Editing a minibinder against a glyoxalase-like protein

Our target is a glyoxalase-like domain-containing protein from Burkholderiales.

Here is its sequence: MELDHLVVGAATLEEGVAWCDRVLGVTPQPGGKHALMGTHNRLVSISGPNHPRCYLEIIAIDPAAPPPGRPRWFDLDQPALRERLALGPGLIHWVARVPNLDAALAYWRGEGVDAGEAVDASRGALRWRIALREDGRRLRREALPVLIQWDEAHPTDTLPDQGVHLLGFETRDGLKARLATPLGEVELGVIG

And here is the 64-residue minibinder we start from: SEKFEKAEKKVDEFLEENGGDLALFFIFFLDKYLEAAENGDPEFAKDIRKLYREHLKRVEELNK

Here is the predicted structure of the unmutated complex.
Amino acid sequence: MELDHLVVGAATLEEGVAWCDRVLGVTPQPGGKHALMGTHNRLVSISGPNHPRCYLEIIAIDPAAPPPGRPRWFDLDQPALRERLALGPGLIHWVARVPNLDAALAYWRGEGVDAGEAVDASRGALRWRIALREDGRRLRREALPVLIQWDEAHPTDTLPDQGVHLLGFETRDGLKARLATPLGEVELGVIG
Amino acid sequence: SEKFEKAEKKVDEFLEENGGDLALFFIFFLDKYLEAAENGDPEFAKDIRKLYREHLKRVEELNK
């Protein structure tokens, strides 16, 4: 499996866009809406030397969306994370791309790791399946990624190279990512 | 078999480099399992599960 994208949370999408300008030196590209979860996003390609087809997702709760009837993914409905995001955007999680999501979920389930259930999604020409836990929680203790499987098309197929490139990431003592940017090298660490 | 011995060596190298990191342990074995599934190799998939279970207790103890 490969790193698919990094997830930056923000209290509002507008704050996330401002954060990208201030921290990365770029304006993130338009994304979409996540009807199931009541979130919306903006995207930045971050493909790097050892990380093909990789992007940064800026995600926030969509104020125009109805409540989803379930806890939102990435702990976005958790009071501790909402309080932290009120202080500013930051890295909150990662998503790994797998060639066979059903096989991955079955294997982890058989070994006592519950990454949730696969859900089908689409946007324009994009088709994917993503694993969702019913409780919306990240597997923070184990630092395990959300798992995604794309059809042929991928978001980076239409994202411009804005000069932001993933140089490396690690997960041992919390998720950390090093990025080359128009403003120089930046390190992002996962927030609380 | 040759595949099993190679996988066992990779597990030993992984554990030396990553110690008791339980998350990396789960990711490493998931990746090996998916490789076996992609190649249509059910015997290697069984070997991956066996190696996982043999080492899981050791990794869990390192995380206490």

Nothing here is measured in a lab: every structure and every effect is a computed prediction.

We begin with F29S+L34K, both in the binder's second helix. In the parent, meaning our best design so far, Phe29 grazes the target's Tyr107, and Leu34 rests against its Val98, Ala103 and Ala104. The predicted call: far worse. The model finds no reliable placement for this variant. A charged lysine on that nonpolar patch is a plausible cause, but we cannot separate it from the loss of the ring at 29.

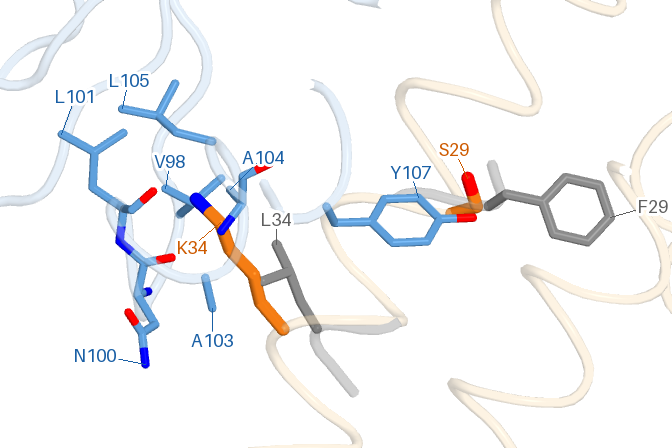
F29S+L34K is laid onto the parent's pose near target Val98, Ala103, Ala104 and Tyr107, with old side chains gray, new ones orange and target residues blue. Dashes in these pictures mark polar contacts in a single prediction; the description keeps to bonds found in a majority of the models.

Next we change only that lightly engaged Phe29, with F29M. The modelled hold on the target is neither tighter nor looser, so we keep the parent. Met29 settles against target Tyr107, and binder Asp21 gains a hydrogen bond to the backbone of target Arg172. Apparently position 29 can do without an aromatic ring.

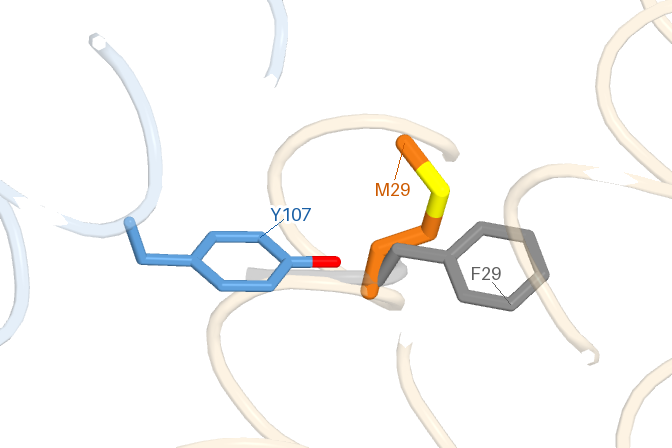
F29M is shown beside target Tyr107.

Take L30W+D31M, in the same helix. Binder Leu30 sits among the target's Met1, Ala104, Tyr107 and Trp108, while Asp31 hydrogen-bonds to the backbone of that methionine. The computed effect on binding is strongly unfavorable. There is no trustworthy complex to inspect. Tryptophan may be too bulky, and methionine cannot replace aspartate's hydrogen bond, so either edit could be responsible.

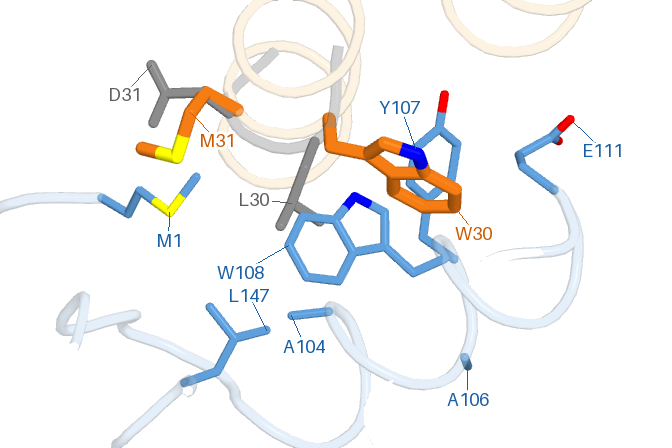
L30W+D31M is laid onto the parent's pose among target Met1, Ala104, Tyr107 and Trp108.

F29E+L34F returns to the phenylalanine by target Tyr107 and the leucine on target Val98, Ala103 and Ala104. When it comes to this pair, predicted binding gets much worse. The binder's placement becomes uncertain. Position 34 stays nonpolar here, so perhaps a ring fits poorly there, or perhaps the charge at 29 is the trouble.

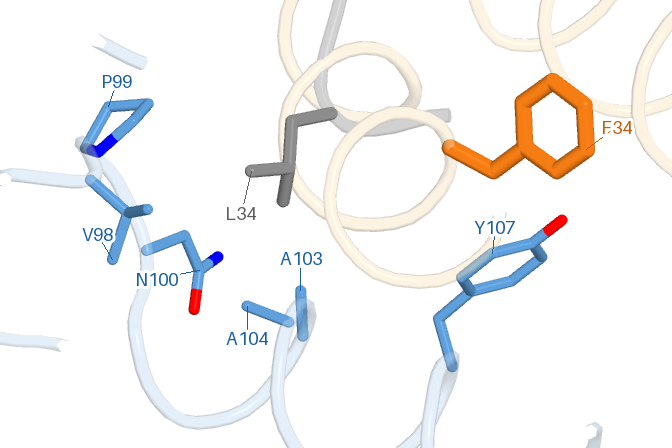
L34F is laid onto the parent's pose near target Val98, Ala103 and Ala104.

Now consider L30Y alone, replacing the leucine surrounded by target Met1, Ala104, Tyr107 and Trp108. With tyrosine in place, modelled binding falls sharply. No dependable pose emerges. I would infer that this hydrophobic pocket has little room for a large ring with a polar tip.

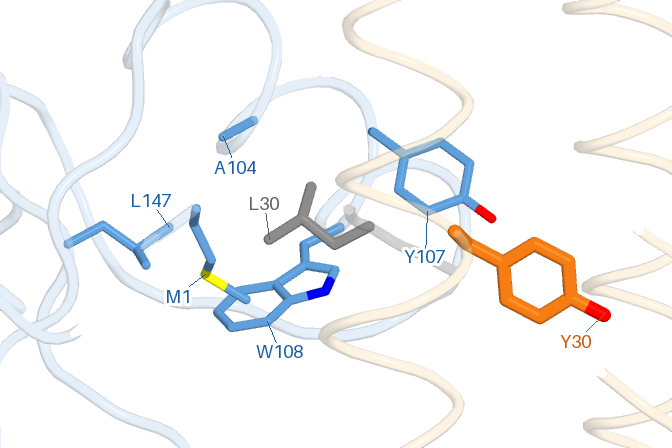
L30Y is laid onto the parent's pose among target Met1, Ala104, Tyr107, Trp108 and Leu147.

What about a smaller residue in that same pocket, with L30A? Note the prediction: greatly weakened affinity for the target. Again the model cannot settle on a complex. Alanine's methyl group probably leaves empty much of the space that leucine fills.

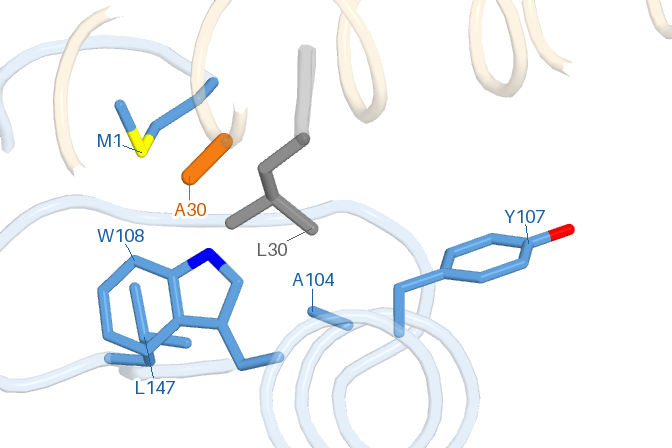
L30A is shown with target Met1, Ala104, Tyr107, Trp108 and Leu147.

Our next variant is F26R+F29M. Binder Phe26, also in the second helix, lies against target Val113 and Leu144 and makes a backbone hydrogen bond to Trp108, while Phe29 skims Tyr107. The computed call: no real difference, and the parent stays. Arg26 keeps Leu144 but loses Val113 and the hydrogen bond, and Met29 only brushes Tyr107. Elsewhere, binder Asp21 bonds to the backbone of target Arg172, and binder Arg53 leans on target Glu111. The gains and losses may cancel.

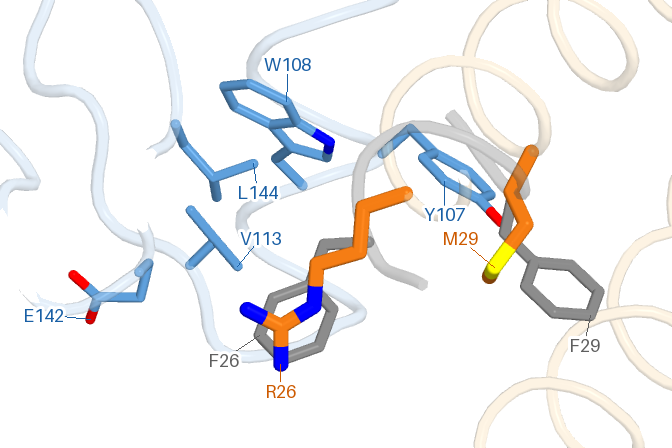
F26R+F29M is shown with target Tyr107, Trp108, Val113, Glu142 and Leu144.

L30I swaps the leucine between target Met1, Ala104, Tyr107 and Trp108 for its isomer. The predicted hold on the target is far looser, with no convincing pose. Size and hydrophobicity hardly change, so shape is the likely issue. Isoleucine branches closer to the backbone and is somewhat less comfortable in a helix.

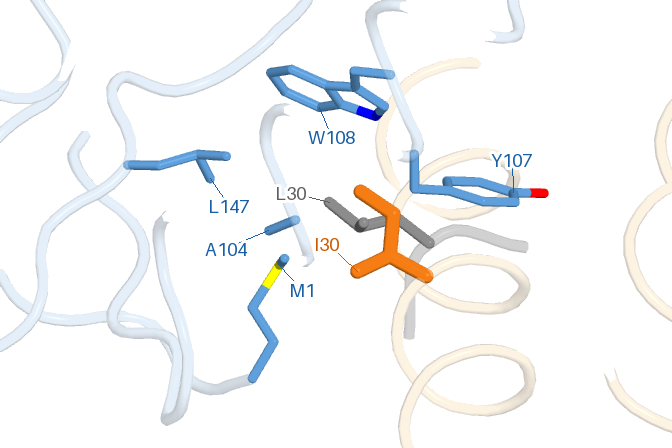
L30I is shown among target Met1, Ala104, Tyr107, Trp108 and Leu147.

Next door, D31G removes the side chain that bonds to the backbone of target Met1. Its expected effect on binding is heavily unfavorable, and the model offers no firm arrangement. The lost hydrogen bond could explain this, though glycine may also loosen the helix.

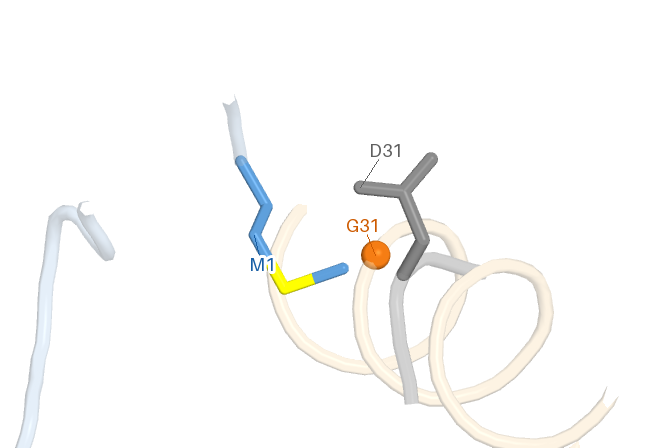
D31G is shown beside target Met1.

Further along that helix, Y33V replaces a tyrosine that lies against target Tyr107. As for this edit, computed binding gets far worse. We have no reliable new contacts to read, but valine is short and branches early, so it may fail to reach the target's ring.

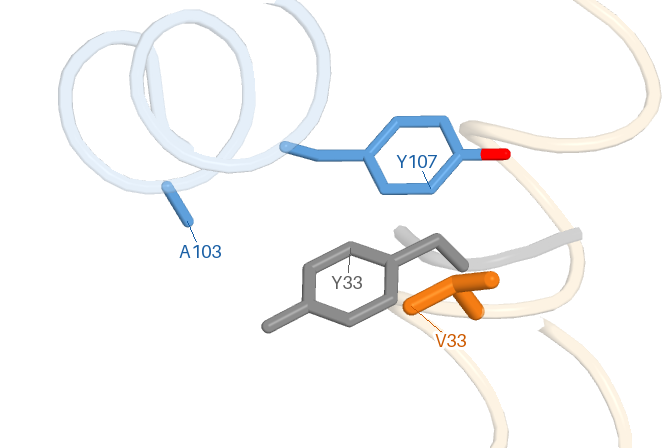
Y33V is shown near target Ala103 and Tyr107.

Now take F26R by itself, replacing the ring on target Val113 and Leu144. With it in place, predicted binding rises, and this variant becomes the parent. Arg26 keeps both contacts and the backbone hydrogen bond to target Trp108. Binder Arg53 gains packing against target Glu111, while binder Ile27 loses target Pro145. Arginine's long stem may stand in for the ring, and its charge may suit nearby target Glu142, although no salt bridge appears. Recall that the same edit brings no gain alongside F29M, so these effects do not simply add.

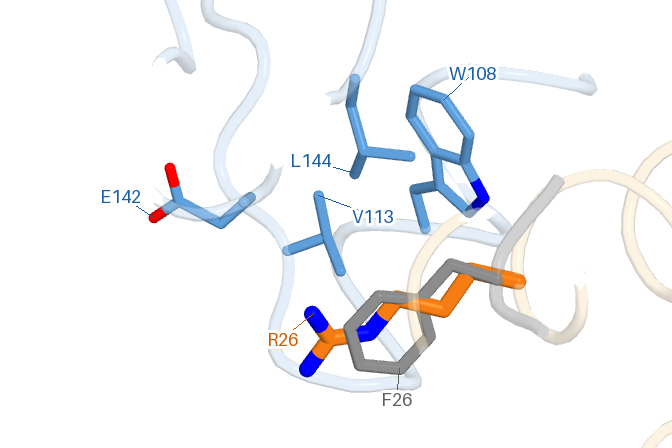
F26R is shown with target Trp108, Val113, Glu142 and Leu144.

On this parent comes F29Y+L34M. Phe29 still grazes target Tyr107, and Leu34 covers target Val98, Ala103 and Ala104. This pair, we note, weakens modelled affinity by a wide margin. Tyr29 remains a glancing contact, Met34 trades target Ala103 for Pro99, and binder Arg53 loses its packing on target Glu111. Leucine may fit that patch best, but every replacement we have seen comes with an edit at 29, so the blame stays unresolved.

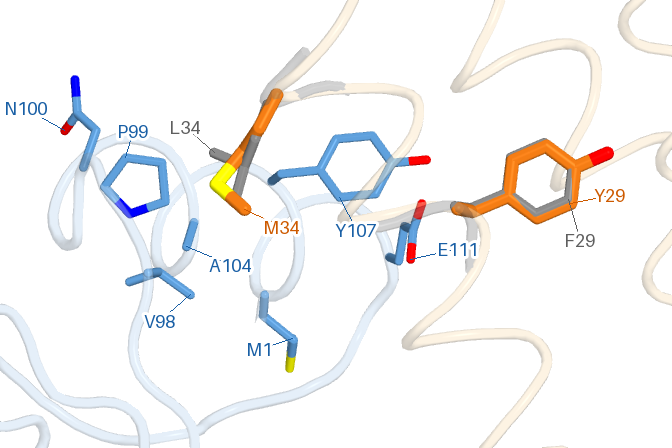
F29Y+L34M is shown with target Val98, Pro99, Ala104 and Tyr107.

Then we have A37V+Y52H. Ala37, in the binder's second helix, has no steady contact, and Tyr52, in the third, rests on target Glu111. The predicted call: better, and both edits join F26R in the parent. Val37 lightly touches target Asn100 and Ala103. His52 keeps Glu111 and adds packing and a hydrogen bond with target Tyr107, while binder Arg53 bonds to the backbone of target Gly110. The smaller polar ring may let this helix sit more snugly, but neither edit is tested alone, so neither gets sole credit.

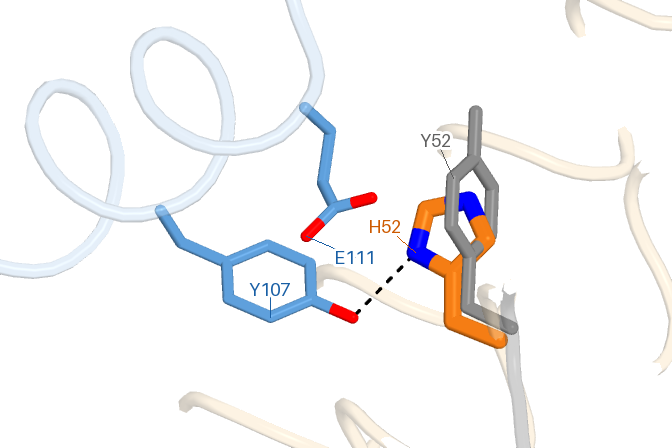
Y52H is shown beside target Tyr107 and Glu111.

D21N+Y33L alters a binder loop aspartate that just reaches target Arg172, and the tyrosine that now spans target Ala103 and Tyr107. The computed hold on the target is looser. Asn21 bonds to the backbone of Arg172, and binder Leu24 and Glu38 meet target Arg172 and Pro99, respectively. But Leu33 keeps only Tyr107, and target Glu111 loses its salt bridge with binder Arg49 and its packing with binder Arg53. Perhaps the binder shifts away from Glu111, though either edit might cause that.

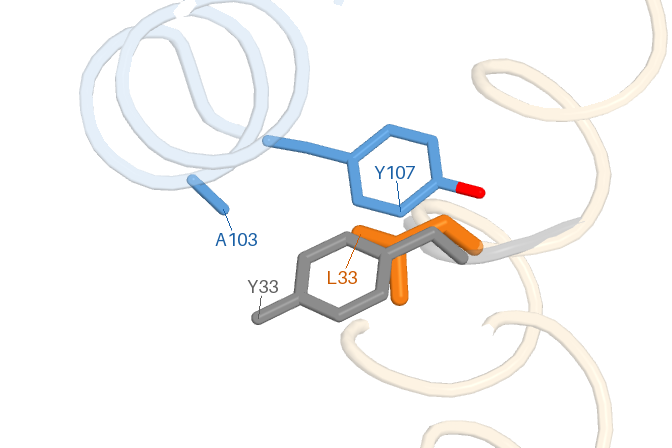
Y33L is shown near target Ala103 and Tyr107.

Y33F takes just the hydroxyl off that same tyrosine over target Ala103 and Tyr107. Its predicted effect on binding is essentially nil, and the parent stays. Phe33 retains both contacts. Taken with the valine result, this suggests that the ring does the work and the hydroxyl is dispensable.

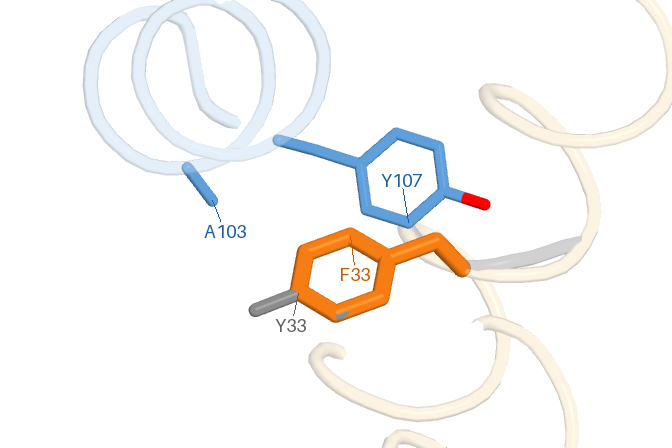
Y33F is shown with target Ala103 and Tyr107.

Consider N18Y+R26H. Asn18, in the binder's first helix, skims target Arg172, while Arg26 contacts target Trp108, Val113 and Leu144. When it comes to these edits, expected binding gets worse. Tyr18 makes only slight contact, and His26 keeps arginine's partners while adding packing on Trp108. Binder Asp21 gains a hydrogen bond to target Thr171, and binder Ile27 loses target Leu144. These contacts do not clearly explain the drop. Histidine is mostly uncharged, which may matter, but so may the edit at 18.

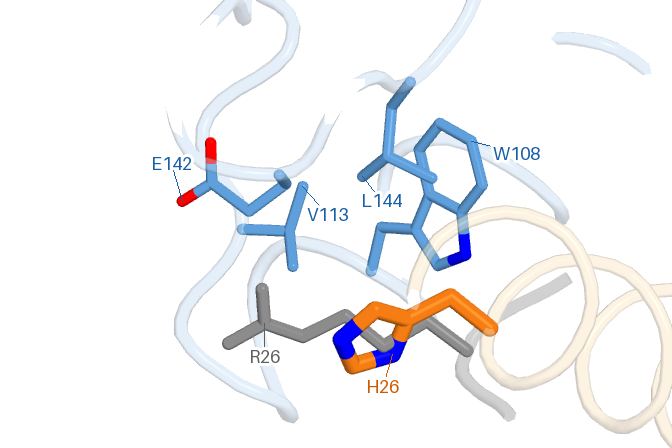
R26H is shown with target Trp108, Val113, Glu142 and Leu144.

So our best design carries F26R+A37V+Y52H. It is predicted to bind far better than the start, with a confidently modelled interface.

Here is its sequence: SEKFEKAEKKVDEFLEENGGDLALFRIFFLDKYLEAVENGDPEFAKDIRKLHREHLKRVEELNK

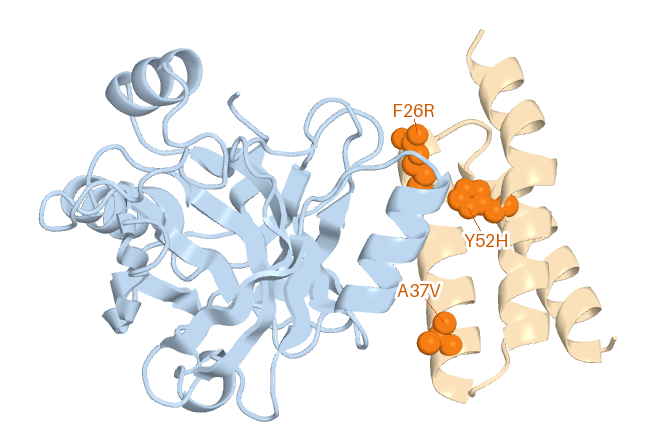
The whole final complex is shown with the target pale blue, the binder pale orange and the side chains from F26R+A37V+Y52H as orange spheres.

What, then, does this target want? The predictions favor a closely fitted, largely nonpolar face on the binder's second helix. At its center is Leu30, among target Met1, Ala104, Tyr107 and Trp108. Around it they favor Asp31 for its bond to the target's backbone, an aromatic ring at 33 and, less certainly, leucine at 34. Binder Ala23 and Ile27 also make contact, but are untested. Position 26 does best with arginine when Phe29 is kept.

On the third helix, the predictions favor polar partners for target Tyr107 and Glu111: His52, introduced together with Val37 on the second helix, beside the unedited salt bridges from Arg49 and Arg53. They argue against making Leu30 larger, smaller or differently branched, against glycine at 31 or valine at 33, and against the paired replacements at 29 and 34. And they caution us that extra contacts near target Arg172 need not mean a better design.